Judging side chains against a helical face on a DUF86 protein

A mostly helical surface poses a mixed chemical problem. Greasy side chains offer ground that a binder can cover, but arginines and polar groups sit among them, so a binder has to bury oil without stranding charge. The target is a DUF86 domain-containing protein from Rhodospirillales, and the binder is a nanobody, whose three variable loops are called CDR1, CDR2 and CDR3. The structures and the verdicts below all come from computation, not from the laboratory, so whether any design really binds is unknown.

Target sequence: MTRDFVDYLADMLDYAEKARAFVGAMTPGELSADEKTYLATVRAIEIVGEAARHIPPEFRDRFPAIPWRQMVAMRNILAHNYEGADPKIIHRTATANLSDLIALLPEAIAAAKGE
Starting nanobody: EVQLVESGGGLVQAGDSLRLSCTASGRDFSKQIIAWFRQAPGKEREFVSVIAIFFLITDYADSVRGRFSISADSAKNTVYLQMNSLKPEDTAVYYCAVDNGSSDDFDLSDYDFSHWGQGTQVTVSS

The predicted pose of the binder on its target:
Amino acid sequence: MTRDFVDYLADMLDYAEKARAFVGAMTPGELSADEKTYLATVRAIEIVGEAARHIPPEFRDRFPAIPWRQMVAMRNILAHNYEGADPKIIHRTATANLSDLIALLPEAIAAAKGE
Amino acid sequence: EVQLVESGGGLVQAGDSLRLSCTASGRDFSKQIIAWFRQAPGKEREFVSVIAIFFLITDYADSVRGRFSISADSAKNTVYLQMNSLKPEDTAVYYCAVDNGSSDDFDLSDYDFSHWGQGTQVTVSS
């Protein structure tokens, strides 16, 4: 049972890393001007939120520093209005907010595997 | 428990602007998902706008998109709804609500909004 969601945690890490790498050293203005990179970044962020939906609440409670509900809400909003999402917000998410997630997920993944 | 207090409602003319405030107390503001809903007399309560405060990402009902703007001020624990180009159809009691965060089955169309403010009346005359 607990092992079913380990793959979702791994997806969260993988796609958070992809979103950060896609943006790289770009400024928000550069990201806004690069439609392919912008759309790829939005899609990677959506996948993080989609995967977070599958993590059991009792496991989520063990890692309260991870913004589980906020990531799911972000995915919901992006899925309904992704073409209107502010590139500055996407840039900050990929470069700052997801960096915190990337730092936290290895411990969560290890905990899930030990169960 | 989060307490929500709306303010800023009033009587205005069509075409005017009005800004509503929703002050949230008690919980970590940055982890909140706060939405505005409205209810006209005899009608179902309807979604207006939502903000996921941690990411500052926003969405709107189609009927208000381009006219209304939602924002947050974390220093004041307050969410704002800026309403421009108001129409008589915007007449309603406006409520802010916060997502409970306890639902395991998070539907894309249904947040778990279980805490609501008392509402503030907006009346737009022609």
């Amino acid at each position: 049972m607990t092992r079913d969601f380990v793959d979702y945690l791994a997806d969260m890490l993988d796609y958070a890393e992809k979103a950060r790498a896609f943006v790289g050293a770009m400024t928000p203005g550069e990201l806004s001007a690069d439609e392919k990179t912008y759309l790829a970044t939005v899609r990677a962020i959506e996948i993080v939120g989609e995967a977070a939906r599958h993590i059991p609440p009792e496991f989520r409670d063990r890692f309260p520093a991870i913004p589980w509900r906020q990531m799911v809400a972000m995915r919901n909003i992006l899925a309904h209005n992704y073409e209107g999402a502010d590139p500055k917000i996407i840039h900050r998410t990929a470069t700052a907010n997801l960096s915190d997630l990337i730092a936290l997920l290895p411990e969560a993944i290890a905990a899930a595997k030990g169960e | 428990e989060v307490q929500l207090v709306e303010s800023g409602g009033g009587l205005v003319q069509a075409g005017d602007s009005l800004r509503l405030s929703c002050t949230a107390s008690g919980r970590d503001f940055s982890k909140q998902i706060i939405a505005w809903f409205r209810q006209a007399p005899g009608k179902e309560r309807e979604f207006v706008s939502v903000i996921a405060i941690f990411f500052l990402i926003t969405d709107y009902a189609d009927s208000v998109r381009g006219r209304f703007s939602i924002s947050a001020d974390s220093a004041k624990n307050t969410v704002y709804l800026q309403m421009n180009s108001l129409k008589p159809e915007d007449t309603a009691v406006y409520y802010c609500a916060v997502d409970n965060g306890s639902s395991d089955d998070f539907d894309l169309s249904d947040y778990d909004f279980s805490h609501w403010g008392q509402g503030t009346q907006v009346t737009v005359s022609s």

Numbering runs sequentially along each chain as shown. In the starting model, CDR2 lies over target residues such as Q70, M71, M74 and I77, while CDR3 reaches R69, where binder D99 forms a salt bridge. Each round applies its edits to the current lead, which changes only when a round yields a better predicted binder.

Problem: In CDR2, F55 lies against target Q70, M71, M74, T93 and N97, and D59 touches target I77. What follows from F to R at position 55 with D to E at position 59?

Solution: The result is a far poorer predicted binder, and the lead stays. The model no longer places the binder with confidence, so there are no new contacts to read. The charge of R55 may suit this partly greasy site badly, though the two edits are not separated.

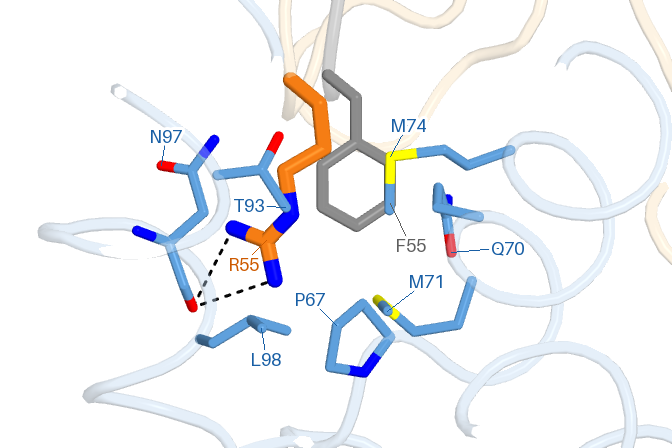
Close-up of F55R, old side chain gray, new one orange, target residues blue, including Q70, M71 and M74. Here and below, any dashes link polar atoms that lie close in one sampled model; the discussion ignores those that don't recur across predictions.

Problem: In CDR1, the K31 side chain hydrogen-bonds to the backbone of target P64, and the backbones of K31 and Q32 both bond to target Q70. What do K to M at position 31 and Q to L at position 32 do?

Solution: The modelled interaction gets stronger, and both edits enter the current lead. M31 now covers target A65 and P67, and both backbone bonds to Q70 remain. Swapping charge for a greasy side chain probably suits A65 and P67; L32 shows no new contact.

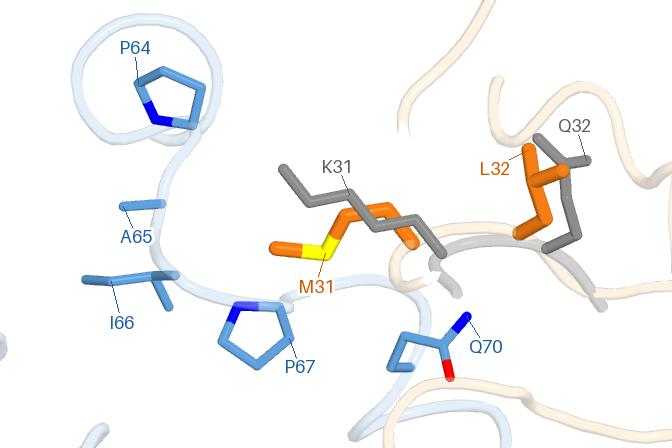
Close-up of K31M and Q32L with target residues including A65, P67 and Q70.

Problem: Two neighbors in CDR2 change together: F to H at position 54 and F to V at position 55. F54 touches target P67, Q70 and N97; F55 spans Q70, M71, M74, T93 and N97. How does the pair fare?

Solution: Much worse, by prediction, so the lead is kept. H54 loses N97, and V55 keeps only backbone hydrogen bonds, to target Q70 and N97. The smaller V55 probably leaves M71 and M74 uncovered, but H54 may share the blame.

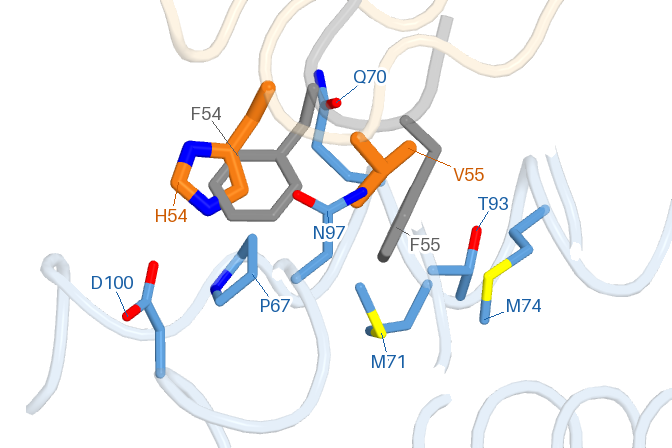
Close-up of F54H and F55V with target residues including P67, Q70, M71 and M74.

Problem: Can F55 take a hydroxyl? This round makes F to Y at position 55, I to P at position 57 and, in CDR3, D to G at position 112. I57 touches target M74, I77 and L78, while D112 only skims R69.

Solution: The modelled interaction is far weaker, and the lead does not move. Y55 keeps every contact of F55 and adds a backbone bond to target R92. P57 loses L78, G112 has no steady contact, and M31 leaves A65. The loss may lie with P57's reduced greasy cover, but no edit is isolated.

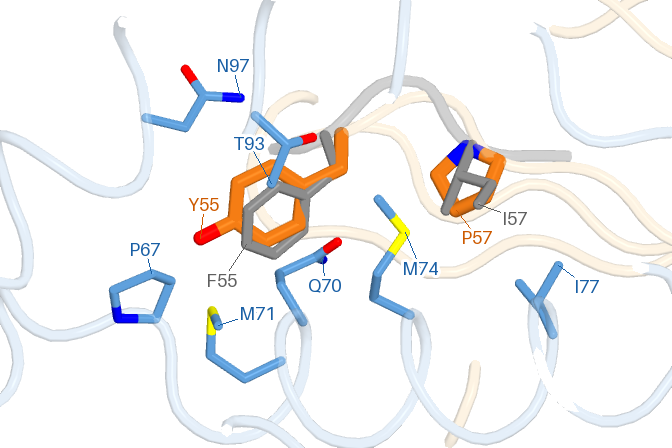
Close-up of F55Y and I57P with target residues including M71, M74, I77 and T93.

Problem: A52 in CDR2 lightly meets target Q70 and A73, T58 grazes I77, and F106 in CDR3 lies on R53. What happens with A to Y at position 52, T to I at position 58 and F to Y at position 106?

Solution: This is a far poorer predicted binder, and the lead remains. Y52 settles on target A73, Y106 moves to V72, and I58 holds nothing steadily. Elsewhere I57 loses L78 and D59 loses I77. Bulky Y52 may disturb its surroundings, but the contacts cannot assign the cause.

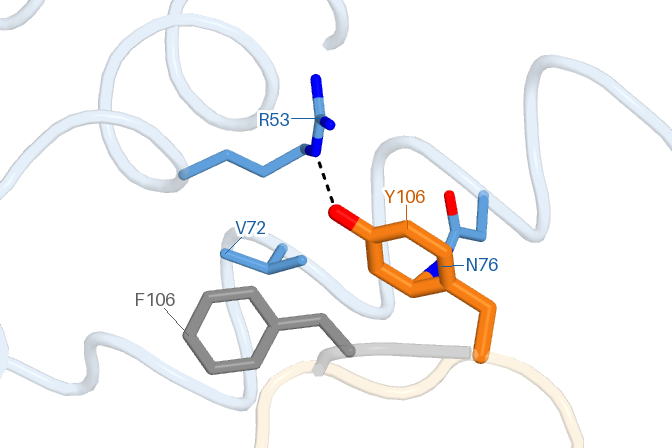
Close-up of F106Y, the old binder laid onto the new pose, with target R53, V72 and N76.

Problem: Position 52 changes again, now A to L, with L to G at position 56 and Y to E at position 111. L56 grazes target I89 and R92, and Y111 in CDR3 touches A73. Does the trio help?

Solution: Yes, it is a better predicted binder and becomes the current lead. L52 covers target A73, M74 and I77, G56 gains a backbone bond to R92, and E111 has no steady contact. The whole pose shifts, so credit stays shared, though a greasy L52 plausibly fits its greasy neighbors.

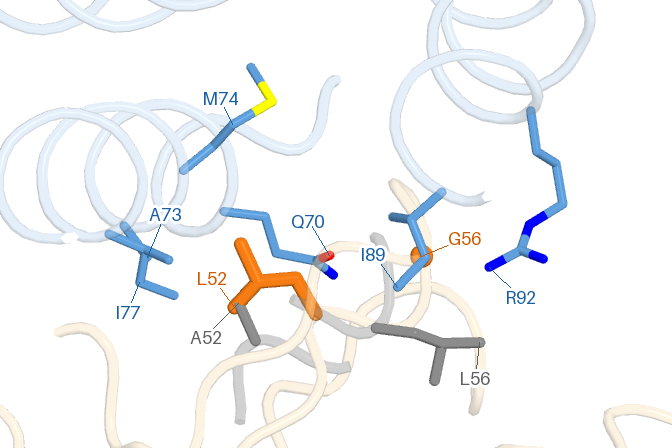
Close-up of A52L and L56G with target residues including A73, M74, I77 and R92.

Problem: In the shifted pose, F54 touches target P67 and D100, and its backbone bonds to Q70 and N97. Two CDR3 residues do little: N100 has no steady contact and S102 skims R69. What do F to Y at 54, N to D at 100 and S to N at 102 change?

Solution: Almost nothing overall; the prediction is level and the lead stands. Y54 keeps P67, gains side-chain contact with target Q70 and N97, and loses D100. Neither D100 nor N102 of the binder makes a steady contact. An aromatic ring at 54 survives, which may be why the round holds even.

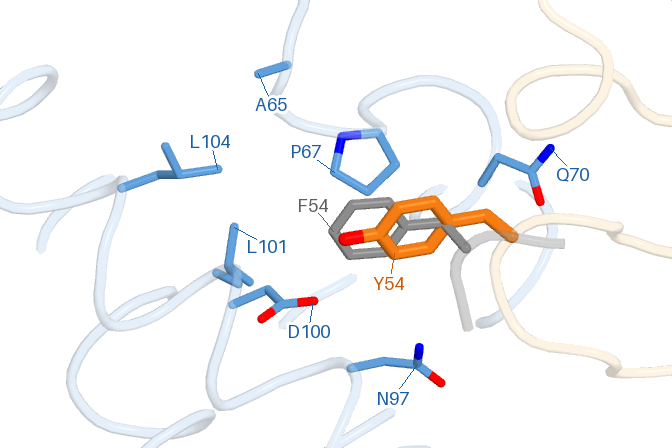
Close-up of F54Y with target residues including P67, Q70, N97 and D100.

Problem: L52 covers target A73, M74 and I77, and D104 in CDR3 forms a salt bridge with R60. What do L to F at position 52 and D to Y at position 104 bring?

Solution: The modelled interaction becomes far weaker, so both edits are dropped. Y104 gains broad contact with target R53, R60, R69 and V72, plus a hydrogen bond to R60. F52 loses M74, and its larger ring may fit less well, but this round cannot separate the two.

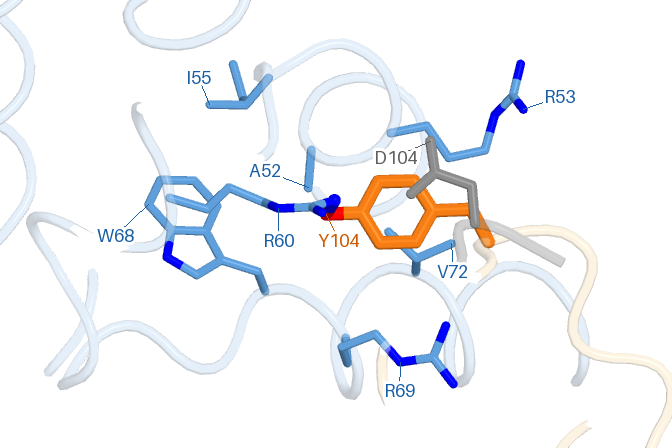
Close-up of D104Y with target residues including R53, R60, R69 and V72.

Problem: Must position 104 be charged? D104 pairs with target R60, and the backbone of D105 bonds to R69. The edits are D to F at position 104 and D to T at position 105.

Solution: The round ends about even, and the current lead stays. F104 lies over target R53, R60, R69 and V72, while T105 has no steady contact. Aromatic cover may roughly repay the lost salt bridge.

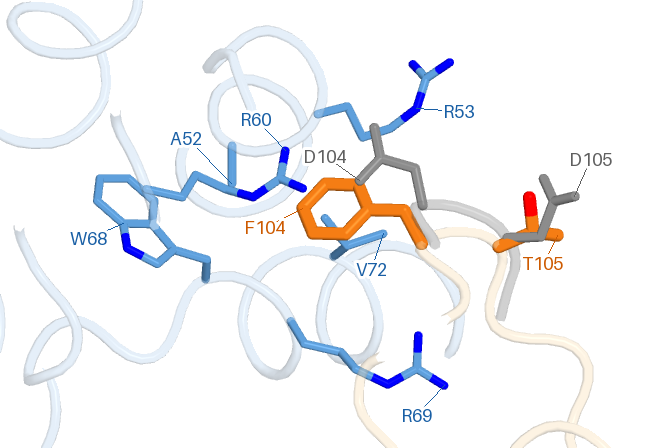
Close-up of D104F and D105T with target residues including R53, R60, R69 and V72.

Problem: Three leucines arrive: S to L at position 30, F to L at position 54 and D to L at position 105. The backbones of S30 and D105 bond to target Q70 and R69; F54 touches P67 and D100, with backbone bonds to Q70 and N97. Is more grease better?

Solution: Not here, since this is a poorer predicted binder and the lead holds. L30 keeps its bond, but L54 loses target D100 and N97, and L105 only grazes N76. The missing ring at 54 may matter, though three edits share the result.

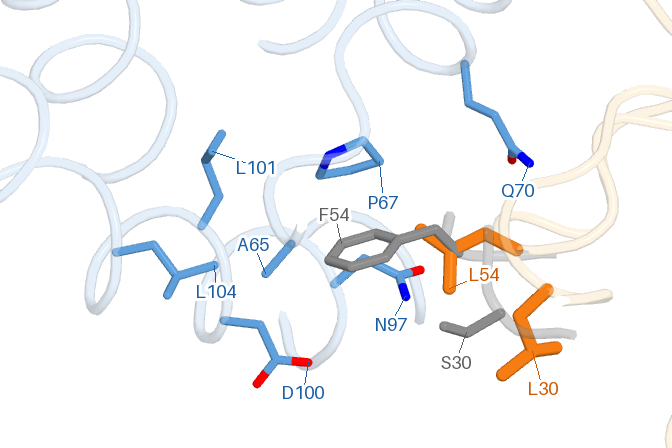
Close-up of F54L and S30L with target residues including P67, Q70, N97 and D100.

Problem: D104 holds target R60 by a salt bridge. F106 lies on A73 and I77, with a backbone bond to N76. What follows from D to Y at position 104 and F to T at position 106?

Solution: No real change is predicted, and the lead is retained. Y104 touches target P57 and R60; T106 hydrogen-bonds to R69, lies against R69 and A73, and keeps its backbone bond. Because D104Y is tolerated here, L52F becomes the likelier culprit in the earlier round that paired them.

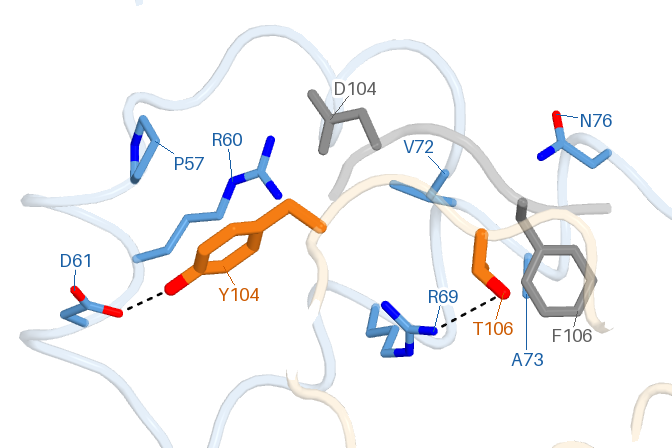
Close-up of D104Y and F106T with target residues including P57, R60, R69 and A73.

Problem: What if the side chain at 55 vanishes? F55 now covers target P67, Q70, M71, M74, L98 and L101, with a backbone bond to T93. G101 in CDR3 skims R69. The edits are F to G at position 55 and G to S at position 101.

Solution: The prediction falls steeply, leaving the lead in place. G55 only brushes target I89, R92, T93 and N97, and S101 still skims R69. F54 moves onto Q70, M71 and M74, yet this does not make up the loss. Losing the large greasy ring is the likely reason.

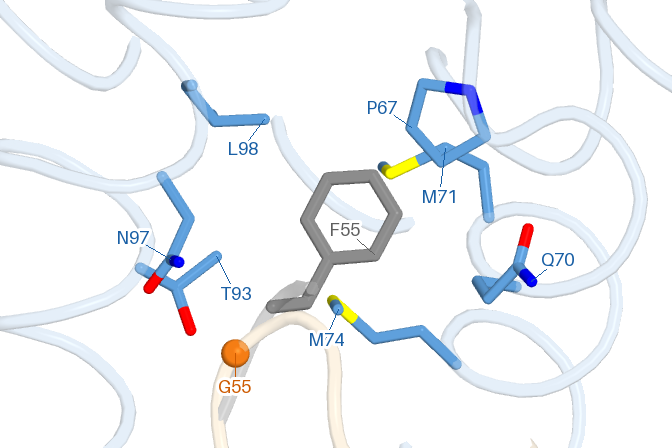
Close-up of F55G with target residues including Q70, M71, M74 and L98.

Problem: Now L to H at position 52, F to W at position 54 and D to Q at position 104. L52 covers target A73, M74 and I77; F54 meets P67 and D100, with backbone bonds to Q70 and N97; D104 pairs with R60. What is the outcome?

Solution: A much poorer predicted binder results, and the lead is unchanged. H52 keeps only target A73, W54 adds N97 contact but loses its Q70 bond, and Q104 trades the salt bridge for a backbone bond to R69. Polar H52 probably covers the greasy patch less well, but blame remains shared.

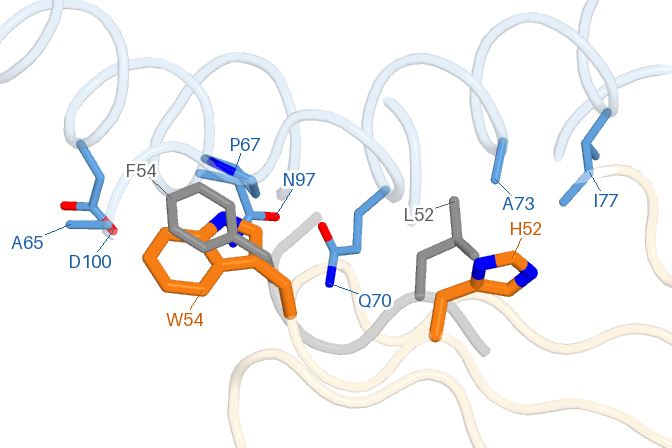
Close-up of L52H and F54W with target residues including P67, A73, I77 and N97.

Problem: Would larger rings serve better? M31 lies on target P67 with a backbone bond to Q70, and F55 covers P67, Q70, M71, M74, L98 and L101. The edits are M to F at position 31 and F to W at position 55.

Solution: The modelled interaction drops sharply, and the lead survives. F31 adds target A65; W55 gains T93 and N97 but loses L101. Most contacts persist, so they do not explain the fall.

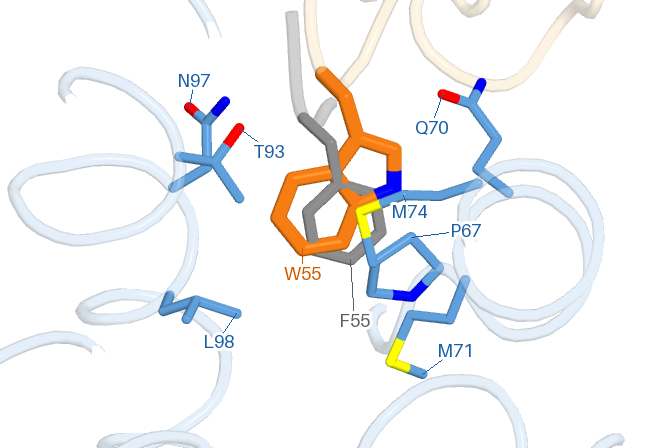
Close-up of F55W with target residues including Q70, M71, M74 and L98.

Problem: F to Y at position 54 returns, this time with G to S at position 101. F54 touches target P67 and D100, with backbone bonds to Q70 and N97, and G101 skims R69. Does the new pairing matter?

Solution: Hardly; the two designs are predicted to be about equal, and the lead stays. Y54 meets target P67, Q70 and N97 and keeps both backbone bonds, while S101 gains a backbone bond to R69. Keeping an aromatic ring at 54 again looks sufficient.

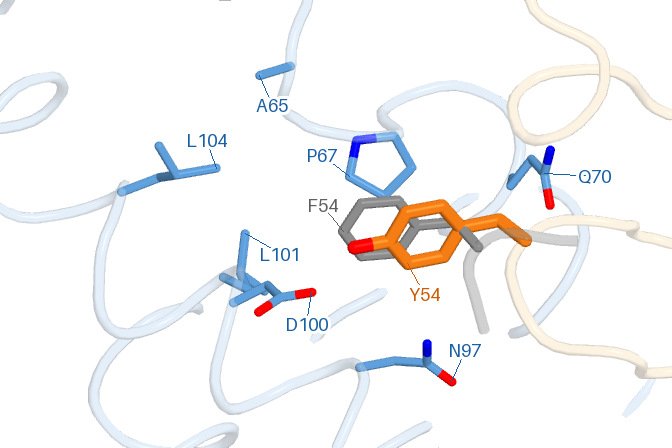
Close-up of F54Y with target residues including P67, Q70, N97 and D100.

Problem: I33 in CDR1 lies on target R69 and Q70, L52 on A73, M74 and I77, and G101 near R69. What do I to M at position 33, L to N at position 52 and G to D at position 101 do?

Solution: They give a far poorer predicted binder, and none is kept. M33 moves to target A73, D101 reaches R69, and N52 trades its greasy contacts for a side-chain bond to the backbone of Q70. Polar N52 probably leaves M74 and I77 poorly covered, but the edits are not separated.

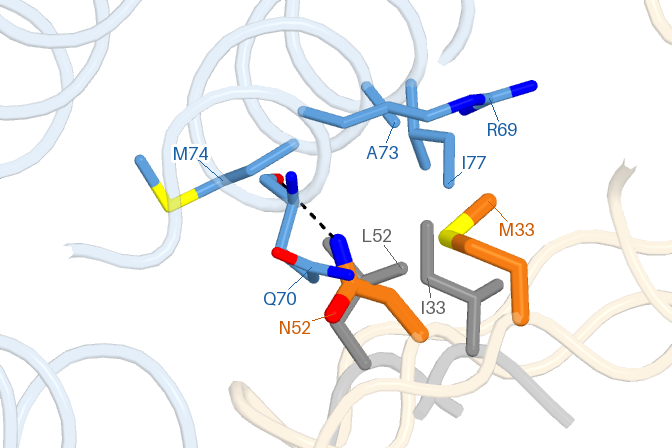
Close-up of I33M and L52N with target residues including R69, Q70, A73 and M74.

Problem: I33 touches target R69 and Q70; F106 lies on A73 and I77, with a backbone bond to N76. What happens with I to A at position 33 and F to R at position 106?

Solution: The predicted interaction is much weaker, so the lead persists. A33 merely grazes target Q70 and R106 merely grazes N76. Shrinking one greasy side chain and charging another probably both cost cover.

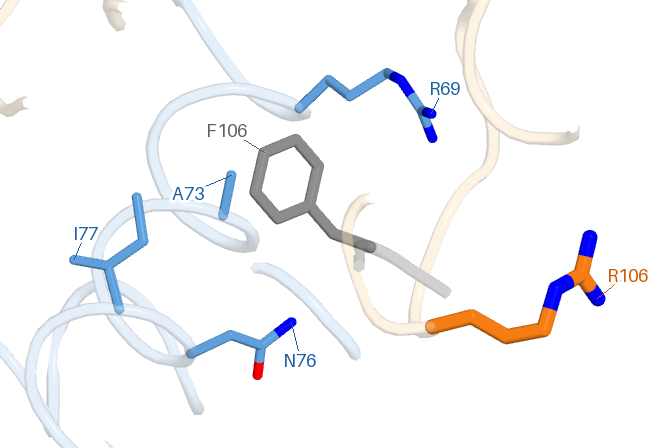
Close-up of F106R with target residues R69, A73, N76 and I77.

Problem: G101 skims target R69, and D104 pairs with R60. What do G to S at position 101 and D to L at position 104 offer?

Solution: This is a better predicted binder, and both edits join the lead. S101 now lies against target R69, and L104 covers R60, W68 and V72. Since G101S was neutral beside F54Y, greasy L104 is the likelier contributor, though it is not tested alone.

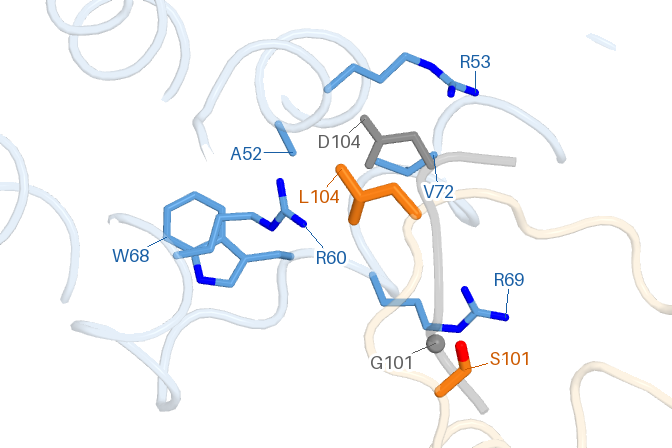
Close-up of G101S and D104L with target residues including R60, W68, R69 and V72.

That lead is the overall best, predicted to be far better than the start. It carries M31, L32, L52, G56, S101, L104 and E111.

Final nanobody: EVQLVESGGGLVQAGDSLRLSCTASGRDFSMLIIAWFRQAPGKEREFVSVILIFFGITDYADSVRGRFSISADSAKNTVYLQMNSLKPEDTAVYYCAVDNSSSLDFDLSDEDFSHWGQGTQVTVSS

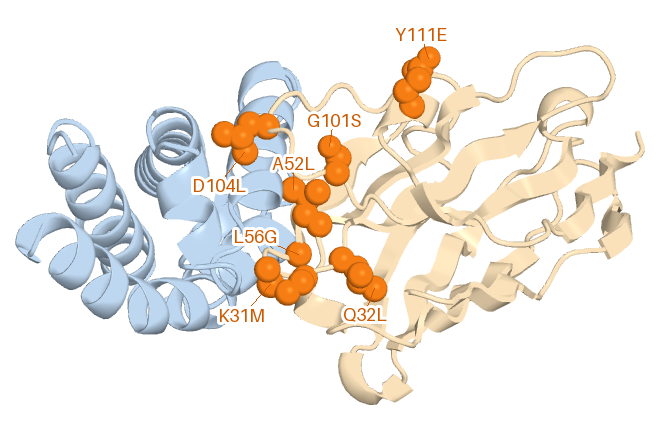
The whole final complex, target pale blue and binder pale orange, with side chains that differ from the start as orange spheres.

What does this target want from a binder? The predictions favor a greasy center edged by polar contacts. At 55 they favor F: R, V, Y, G and W all appear in much poorer designs, though always with other edits. At 54 an aromatic ring seems useful; Y holds level twice, while designs with H, L or W fall. At 52, L suits target A73, M74 and I77, whereas Y, F, H and N all accompany large drops.

In CDR1, M31 covers target A65 and P67, while backbone bonds from 30, 31 and 32 reach Q70. I33 is best left alone, since rounds with M or A there fall. In CDR3, position 104 accepts F or Y in place of D, and L appears in the best design, so the salt bridge to R60 looks replaceable. Position 106 tolerates T in one pairing, but R and Y appear in much poorer designs. D99, paired with target R69, is never edited, so its importance is untested.

The broad advice is to avoid placing charge, polarity or too little bulk over the greasy center, and not to assume that a bigger ring or more contacts will help.